Scientist: The target is the double-stranded DNA-binding protein of Bacillus phage Nf: MRKMMQREVTYTTAQLARMKMVDGEVTAEVLEPVTLIGNLSVEQAQREINKRSEFKENPAQVVGVEANTQLYELPLDVFLEHATVKERPATKEEVAEVQA

The starting binder is an antibody Fv, numbered sequentially along each chain: VH: EVQLLESGGGLVQPGGSLRLSCAASGFTSILLQMSWVRQAPGKGLEWVSSIVILNNTTYYADSVKGRFTISRDNSKNTLYLQMNSLRAEDTAVYYCARRNLIITKNRKRTIVWGQGTTVTVSS VL: QAVLTQPASLSASPGASASLTCTLRSGISVDKSAIYWYQQKPGSPPQYLLRYYSDSSKQQGSGVPSRFSGSKDASANAGILLISGLQSEDEADYYCMIYDGYGQVFGGGTKLTVL

Folding the sequences together gives this model.
């Protein structure tokens, strides 16, 4: 009996606009959407957009977000064979769960 | 057709407060700017305040800074103007106005005005 | 130092033309400004007439007759509203406006009398 690993991956489509002058007036230019990892609020998406190099010289505003969750399922032995371990500081939520 | 309807005008004493409302027919885009424009009796038009819906950034004429606050309630599609420390010179018809910050492919712009609500500041 | 200056009044005969000017303050170029025009009759809110930036970027308001047109006089640093074939219903106050970023600036208005 083969054990299966399941993982939900949530991604957020951030819809972007930029303000510019067109014919003497402030005008909104709608840009191509950007896909971000996670279930992000507008504010969180804006912070992620601000980090990208293509937007540092020409900033864009997040005007909306749409989150989608996709379930991935693969055999546990296949996942463990290809997985890479990375370390990061625990979040406040993760620390709270252990201490509860 | 987009319509704007102002309300909340009335008679108030100097130093008093009043809150104006502007009901809008839906905010179908957040790439909008809403404004208050006033006209004192027998006088011209004067811009008062604007709000950019995208980020709630607000702008005020010098004559009202610190006394007036523009805001909105997305759940009710309503624009507000909170007017404090009212003075006789604030007596006017107050108009609500809306512009889209996006132009159409024919380079057209959309501008809508309400019918106005009257504020009288008198002892 | 008014940002937009309009003459207080103007008179013209029925059937003639009226040229209403909106002069921008020194330091603001009419060439870089979209000039909006509004008509206001007594007891009514202002009505949008037209916007003019250039011949390739202009807009007539819905239902506004073609005898209303916009232009600019760059040497005078002024926007111009031309009303041809004047009719009695054209008697009104006329305001120009420009956006200054997210703020609006209005002229003082011109009272047009059709005699």
């Amino acid at each position: 009996m083969r054990k299966m690993m399941q993982r939900e991956v949530t991604y957020t489509t951030a819809q972007l606009a930029r303000m510019k002058m067109v014919d003497g007036e402030v005008t909104a230019e709608v840009l191509e959407p950007v896909t971000l990892i996670g279930n992000l609020s507008v504010e969180q998406a804006q912070r992620e957009i601000n980090k990208r190099s293509e937007f540092k010289e020409n900033p864009a505003q997040v005007v909306g977000v749409e989150a989608n969750t996709q379930l991935y399922e693969l055999p546990l032995d296949v996942f463990l064979e290809h997985a890479t371990v990375k370390e990061r500081p625990a979040t406040k939520e993760e620390v709270a769960e252990v201490q509860a | 057709e987009v319509q704007l309807l102002e309300s909340g005008g009335g008679l108030v004493q100097p130093g008093g407060s009043l809150r104006l409302s502007c009901a809008a027919s839906g905010f179908t885009s957040i790439l909008l700017q809403m404004s208050w424009v006033r006209q004192a009796p027998g006088k011209g038009l004067e811009w008062v305040s604007s709000i950019v819906i995208l980020n709630n950034t607000t702008y005020y004429a010098d004559s009202v800074k610190g006394r007036f606050t523009i805001s909105r309630d997305n759940s009710k599609n309503t624009l507000y103007l909170q007017m404090n420390s009212l003075r006789a010179e604030d007596t006017a018809v107050y108009y609500c106005a809306r512009r889209n910050l996006i132009i159409t492919k024919n380079r057209k712009r959309t501008i809508v005005w309400g019918q106005g609500t009257t504020v009288t500041v008198s002892s | 130092q008014a940002v937009l200056t309009q003459p207080a009044s103007l008179s013209a005969s029925p059937g003639a033309s009226a040229s209403l000017t909106c002069t921008l303050r020194s330091g603001i170029s009419v060439d870089k400004s979209a000039i909006y025009w509004y008509q206001q009759k007594p007891g009514s809110p202002p009505q949008y007439l037209l916007r003019y930036y250039s011949d390739s970027s202009k807009q007539q308001g819905s239902g506004v007759p073609s005898r209303f047109s916009g232009s600019k006089d760059a040497s005078a640093n002024a926007g111009i509203l031309l009303i041809s074939g004047l009719q009695s219903e054209d008697e009104a106050d006329y305001y120009c406006m420009i956006y200054d970023g997210y703020g609006q600036v209005f002229g003082g208005g011109t009272k047009l009398t059709v005699l």

How does it sit?

Colleague: All structures and binding outcomes here are computed predictions, not measurements. Heavy-chain Ile30, Leu31 and Leu54 rest on a strand surface formed by target Ala17, Ala28, Gln61 and Val63. Heavy-chain arginines form salt bridges with target Asp23 and Glu25, and light-chain tyrosines gather around the same acidic turn.

Scientist: The first step combines heavy-chain Leu54Phe and Thr57Ala with light-chain Tyr99Asn. What happens?

Colleague: The predicted effect is slightly positive, and this becomes the incumbent, the design to beat. Phe54 keeps leucine's contacts with target Gln61 and Val63 and adds Ala17, Arg18 and Met19. Ala57 grazes target Met19, while Asn99 trades packing on target Glu25 for a hydrogen bond to the Gly24 backbone. No replacement can take sole credit.

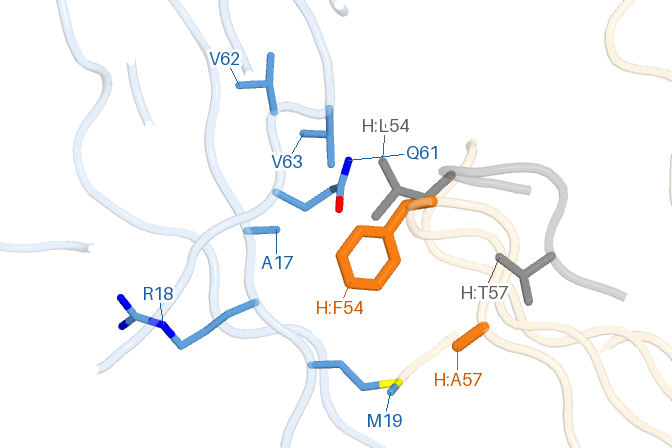
Heavy-chain Leu54Phe and Thr57Ala near target Ala17, Met19 and Val63, with old side chains gray, new ones orange and target residues blue. The close-ups each come from a single predicted structure, whose polar contacts are dashed; a bond that most other predictions lack is treated as absent in the text.

Scientist: What about light-chain Ala34Thr?

Colleague: It has a slightly positive predicted effect and is kept. Alanine lies against target Gly24 and Glu25; threonine stays against Glu25 and hydrogen-bonds to the Asp23 backbone, which may steady the turn.

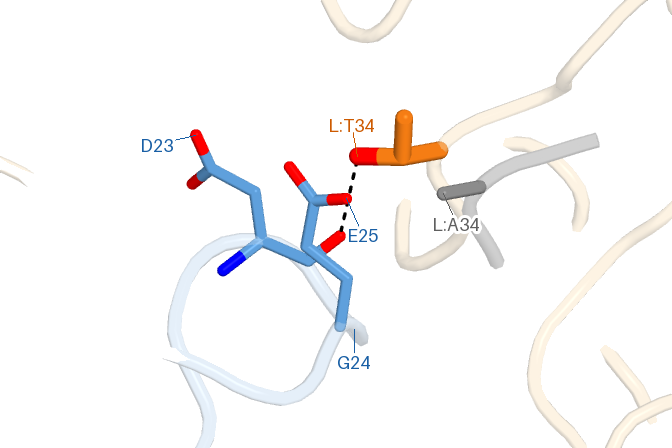
Light-chain Ala34Thr beside target Asp23, Gly24 and Glu25.

Scientist: And light-chain Lys32Arg?

Colleague: The predicted effect is neutral, so the incumbent stays. Either positive side chain only brushes target Asp23 and Gly24.

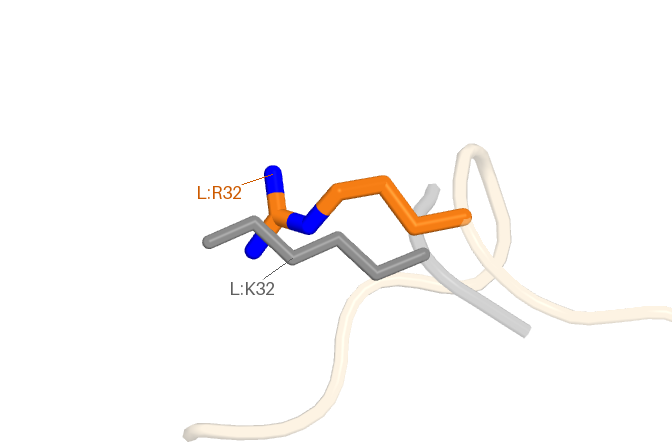
Light-chain Lys32Arg, with no target residue close enough to draw.

Scientist: What does reverting with light-chain Asn99Tyr do?

Colleague: Its predicted effect is neutral, and Asn99 remains. Both residues lean on target Glu25 in this comparison, which suggests that the first step's gain owes more to the heavy-chain replacements.

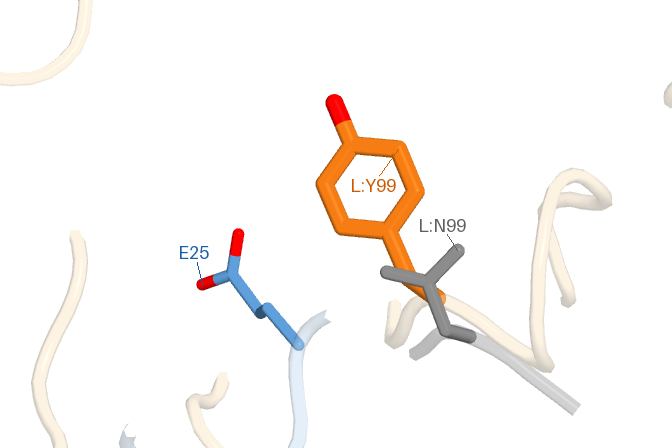
Light-chain Asn99Tyr by target Glu25, with the old binder laid onto the new pose.

Scientist: How does heavy-chain Ile30Phe fare?

Colleague: The predicted effect is negative, so Ile30 stays. Isoleucine touches target Val63, whereas the ring meets Gly64, and heavy-chain Phe54 loses target Ala17 and Arg18. A rigid ring may fit poorly here, though Phe54 loses those same contacts harmlessly in the previous step.

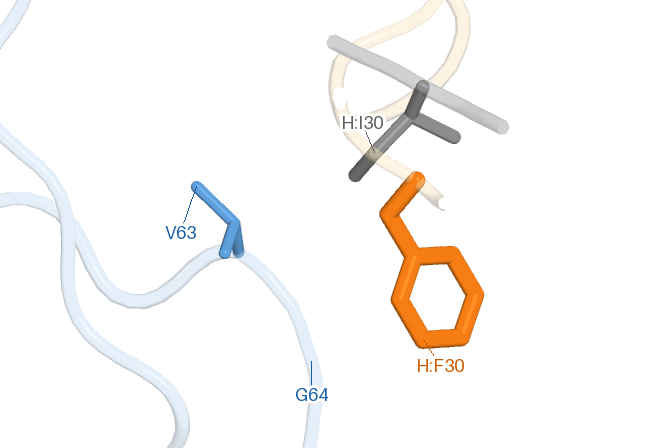
Heavy-chain Ile30Phe near target Val63 and Gly64.

Scientist: And heavy-chain Leu31Tyr?

Colleague: Here the predicted effect is positive, giving a new incumbent. Leucine reaches only target Ala28, while tyrosine spans Ala17, Ala28 and Val30. Those small nonpolar side chains probably leave room for a broad ring to cover them.

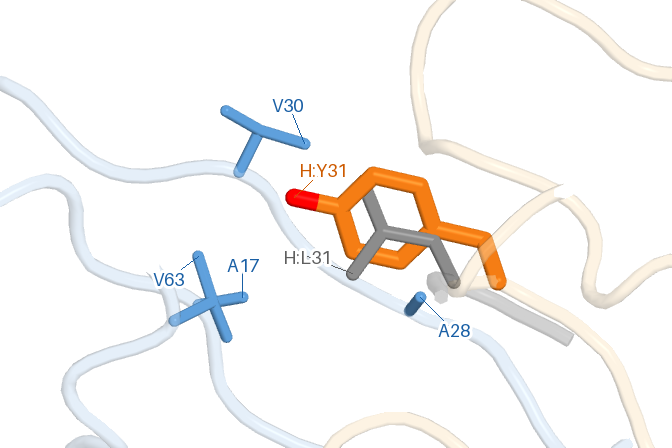
Heavy-chain Leu31Tyr with target Ala17, Ala28, Val30 and Val63.

Scientist: What comes of heavy-chain Ile30Met?

Colleague: A neutral predicted effect, and it is not adopted. Methionine gives up target Val63 without finding a steady partner, so that contact appears dispensable.

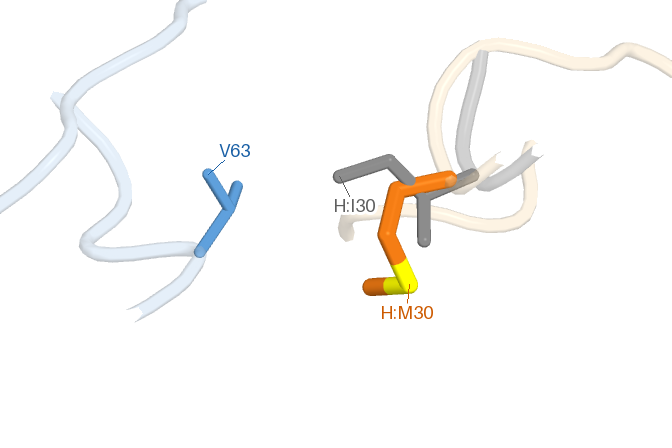
Heavy-chain Ile30Met near target Val63.

Scientist: The next step is heavy-chain Asn100Asp. What follows?

Colleague: The predicted effect is negligible, leaving the incumbent in place. Neither residue makes lasting contact with the target.

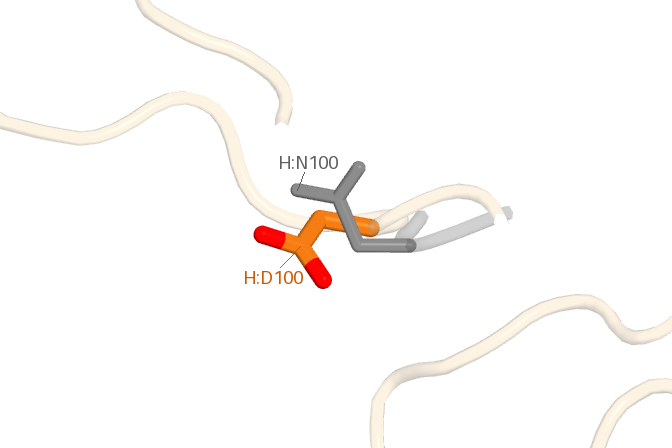
Heavy-chain Asn100Asp, with no target residue within drawing range.

Scientist: How about heavy-chain Phe54Ser?

Colleague: The predicted effect is strongly negative, and Phe54 stays. Serine hydrogen-bonds to target Gln61 and still touches Val63, but lacks the ring's contacts with Ala17, Arg18, Met19 and Ala28. Heavy-chain Tyr31 also slips off target Ala17 and Ala28. Polar bonding apparently cannot repay so much lost packing.

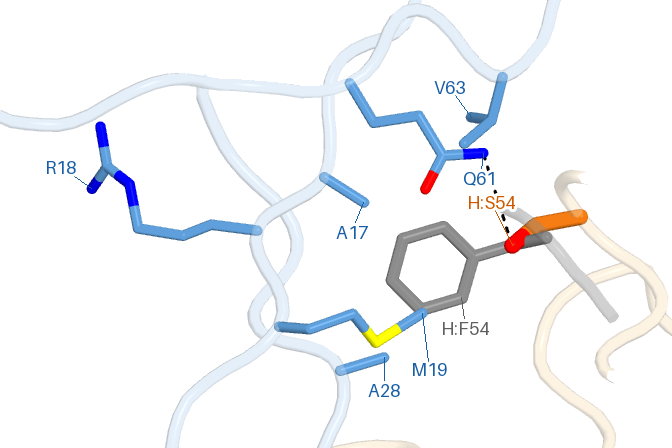
Heavy-chain Phe54Ser among target Ala17, Arg18, Met19, Ala28, Gln61 and Val63.

Scientist: And heavy-chain Val52Ile?

Colleague: Its predicted effect is neutral, so valine remains. Both branched side chains rest against target Met19, and the extra carbon finds no new partner.

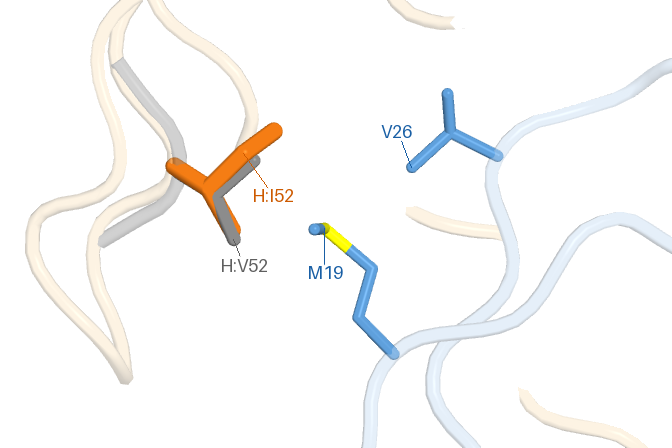
Heavy-chain Val52Ile near target Met19 and Val26.

Scientist: What does heavy-chain Tyr31Phe do?

Colleague: Neutral is again the predicted effect, and Tyr31 is retained. Phenylalanine covers the same target Ala17, Ala28 and Val30, suggesting that the ring matters more than the hydroxyl.

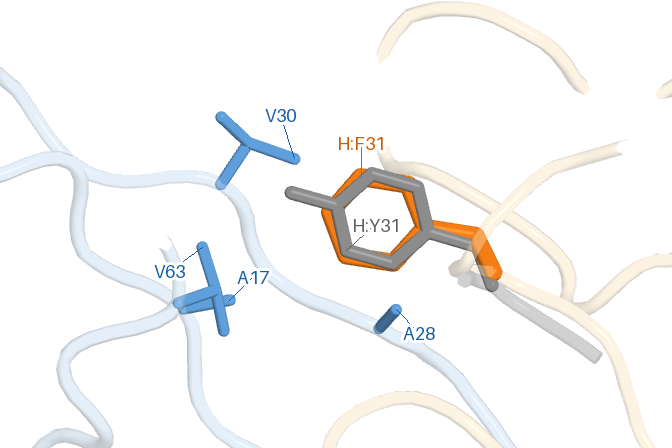
Heavy-chain Tyr31Phe with target Ala17, Ala28, Val30 and Val63.

Scientist: And light-chain Ser33Tyr?

Colleague: This step has no appreciable predicted effect and is set aside. Serine skims target Asp23, and tyrosine, despite its size, only skims Asp23 and Gly24.

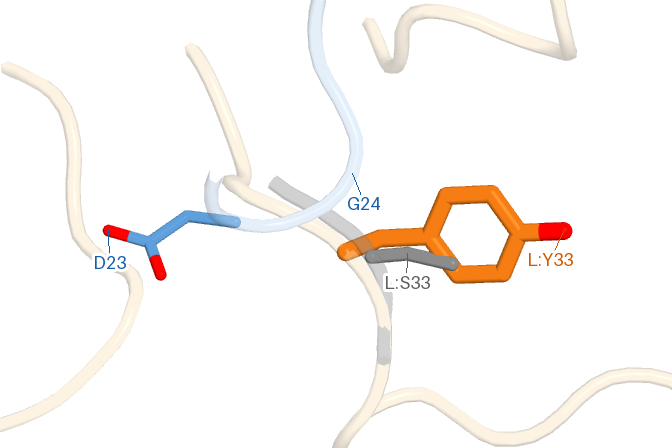
Light-chain Ser33Tyr near target Asp23 and Gly24.

Scientist: How does heavy-chain Phe54Trp fare?

Colleague: The predicted effect is negative, so the incumbent holds. Tryptophan keeps most of phenylalanine's partners but loses target Gln61. Nearby, heavy-chain Tyr31, Val52 and Asn55 lose target Ala28, Met19 and Gln61, respectively. The larger ring may crowd its neighbors.

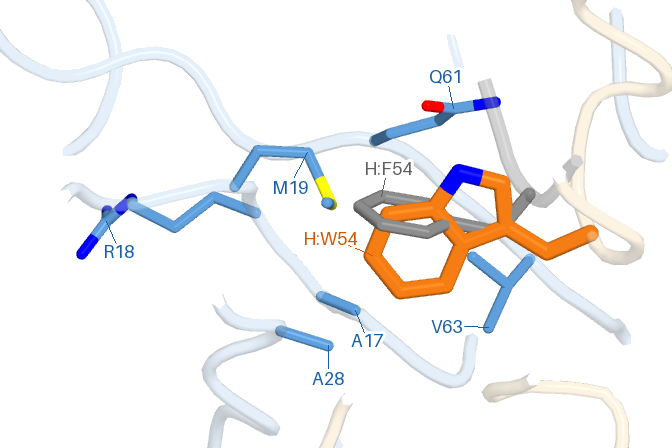
Heavy-chain Phe54Trp among target Ala17, Arg18, Met19, Ala28, Gln61 and Val63.

Scientist: What about heavy-chain Ile102Leu and Ile103Asn with light-chain Lys32Asp?

Colleague: Together their predicted effect is neutral, and none is kept. Position 102 exchanges a backbone hydrogen bond with target Ala28 for packing against it, and position 103 loses only faint contacts. Asp32, like lysine, hardly reaches target Asp23 and Gly24, perhaps explaining why the charge reversal is tolerated.

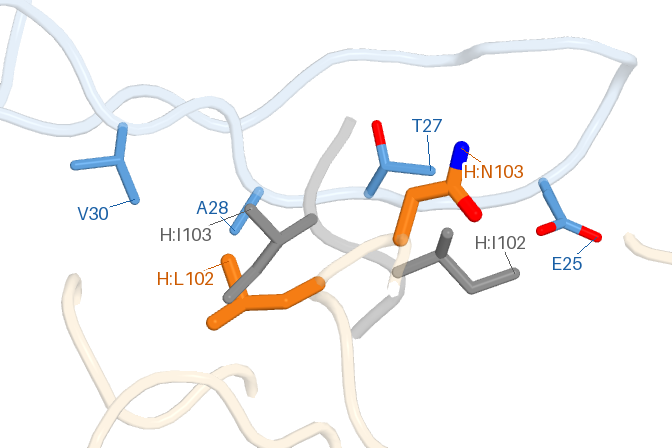
Heavy-chain Ile102Leu and Ile103Asn near target Glu25, Thr27, Ala28 and Val30.

Scientist: And heavy-chain Phe54Thr with light-chain Ser57Tyr and Asn99Thr?

Colleague: They have a strongly negative predicted effect and are dropped. Thr54 retains only target Val63. Tyr57 packs against target Asp23 where serine makes a hydrogen bond, and Thr99 loses the bond to the target Gly24 backbone. The resemblance to Phe54Ser points to the missing ring, but this step cannot separate the causes.

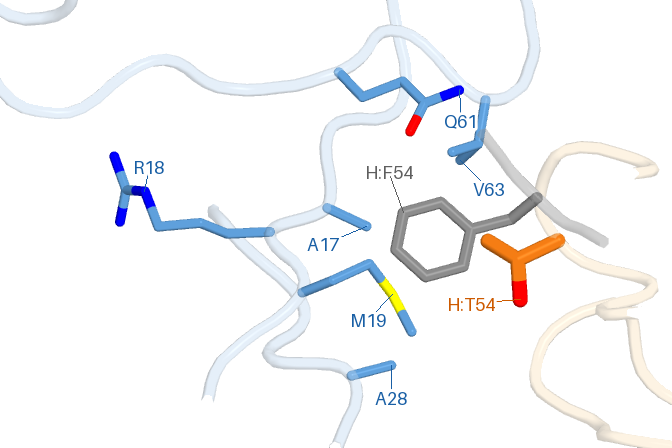
Heavy-chain Phe54Thr among target Ala17, Arg18, Met19, Ala28, Gln61 and Val63.

Scientist: What happens with light-chain Lys32Gly?

Colleague: The predicted effect is neutral, and lysine stays. The glancing contact with target Asp23 and Gly24 persists without a side chain, so lysine probably contributes little.

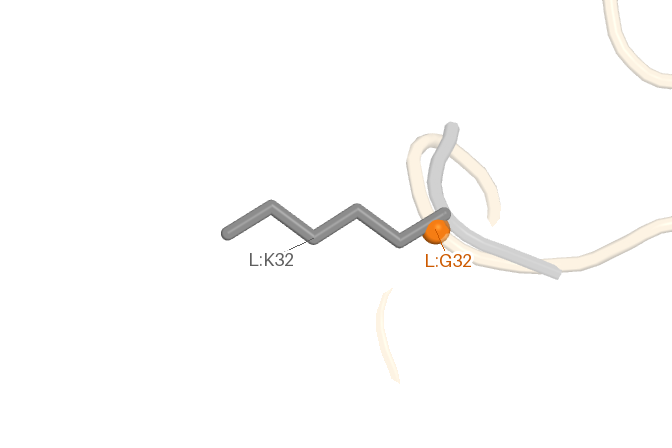
Light-chain Lys32Gly, with no target residue near enough to show.

Scientist: And heavy-chain Tyr31His, Asn55His and Arg109Met together?

Colleague: Their predicted effect is strongly negative, so the incumbent stands. His31 leaves target Ala17, Ala28 and Val30 for Val63, and position 55 shifts from target Gln61 to Met19. Met109 loses arginine's salt bridge to target Glu25 and its hydrogen bond to the Val26 backbone. Packing and charge pairing change together, so the blame cannot be assigned.

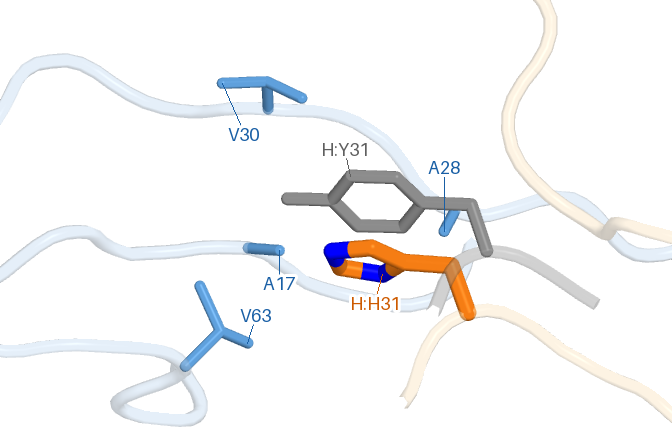
Heavy-chain Tyr31His with target Ala17, Ala28, Val30 and Val63.

Scientist: Which design comes out best overall?

Colleague: The incumbent carrying heavy-chain Leu31Tyr, Leu54Phe and Thr57Ala with light-chain Ala34Thr and Tyr99Asn. Against the start, the predicted effect is strongly positive, though confidence in the modelled interface is moderate. Its sequence is: VH: EVQLLESGGGLVQPGGSLRLSCAASGFTSIYLQMSWVRQAPGKGLEWVSSIVIFNNATYYADSVKGRFTISRDNSKNTLYLQMNSLRAEDTAVYYCARRNLIITKNRKRTIVWGQGTTVTVSS VL: QAVLTQPASLSASPGASASLTCTLRSGISVDKSTIYWYQQKPGSPPQYLLRYYSDSSKQQGSGVPSRFSGSKDASANAGILLISGLQSEDEADYYCMINDGYGQVFGGGTKLTVL

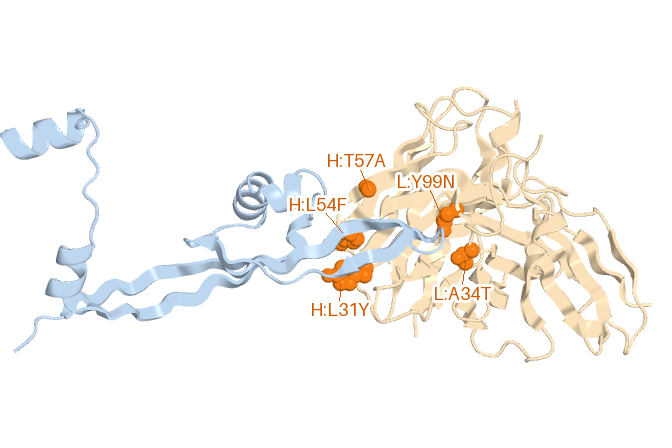
The whole final complex, with the target pale blue, the binder pale orange and side chains that differ from the start as orange spheres.

Scientist: So what does this target want from a binder?

Colleague: The predictions favor aromatic cover over target Ala17, Met19, Ala28, Val30 and Val63: phenylalanine at heavy-chain 54, tyrosine or phenylalanine at heavy-chain 31, and valine or isoleucine alongside at heavy-chain 52.

At the acidic turn they favor polar partners. Light-chain Thr34 bonds to the target Asp23 backbone, while heavy-chain Arg109 and light-chain Tyr36 and Arg51 engage target Glu25, although those Glu25 partners are never tested singly. Changes at light-chain 32 and 33 or heavy-chain 100 offer little.

For predicted binding, avoid small polar residues or tryptophan at heavy-chain 54, phenylalanine at heavy-chain 30, and giving up heavy-chain Tyr31, Asn55 and Arg109 together.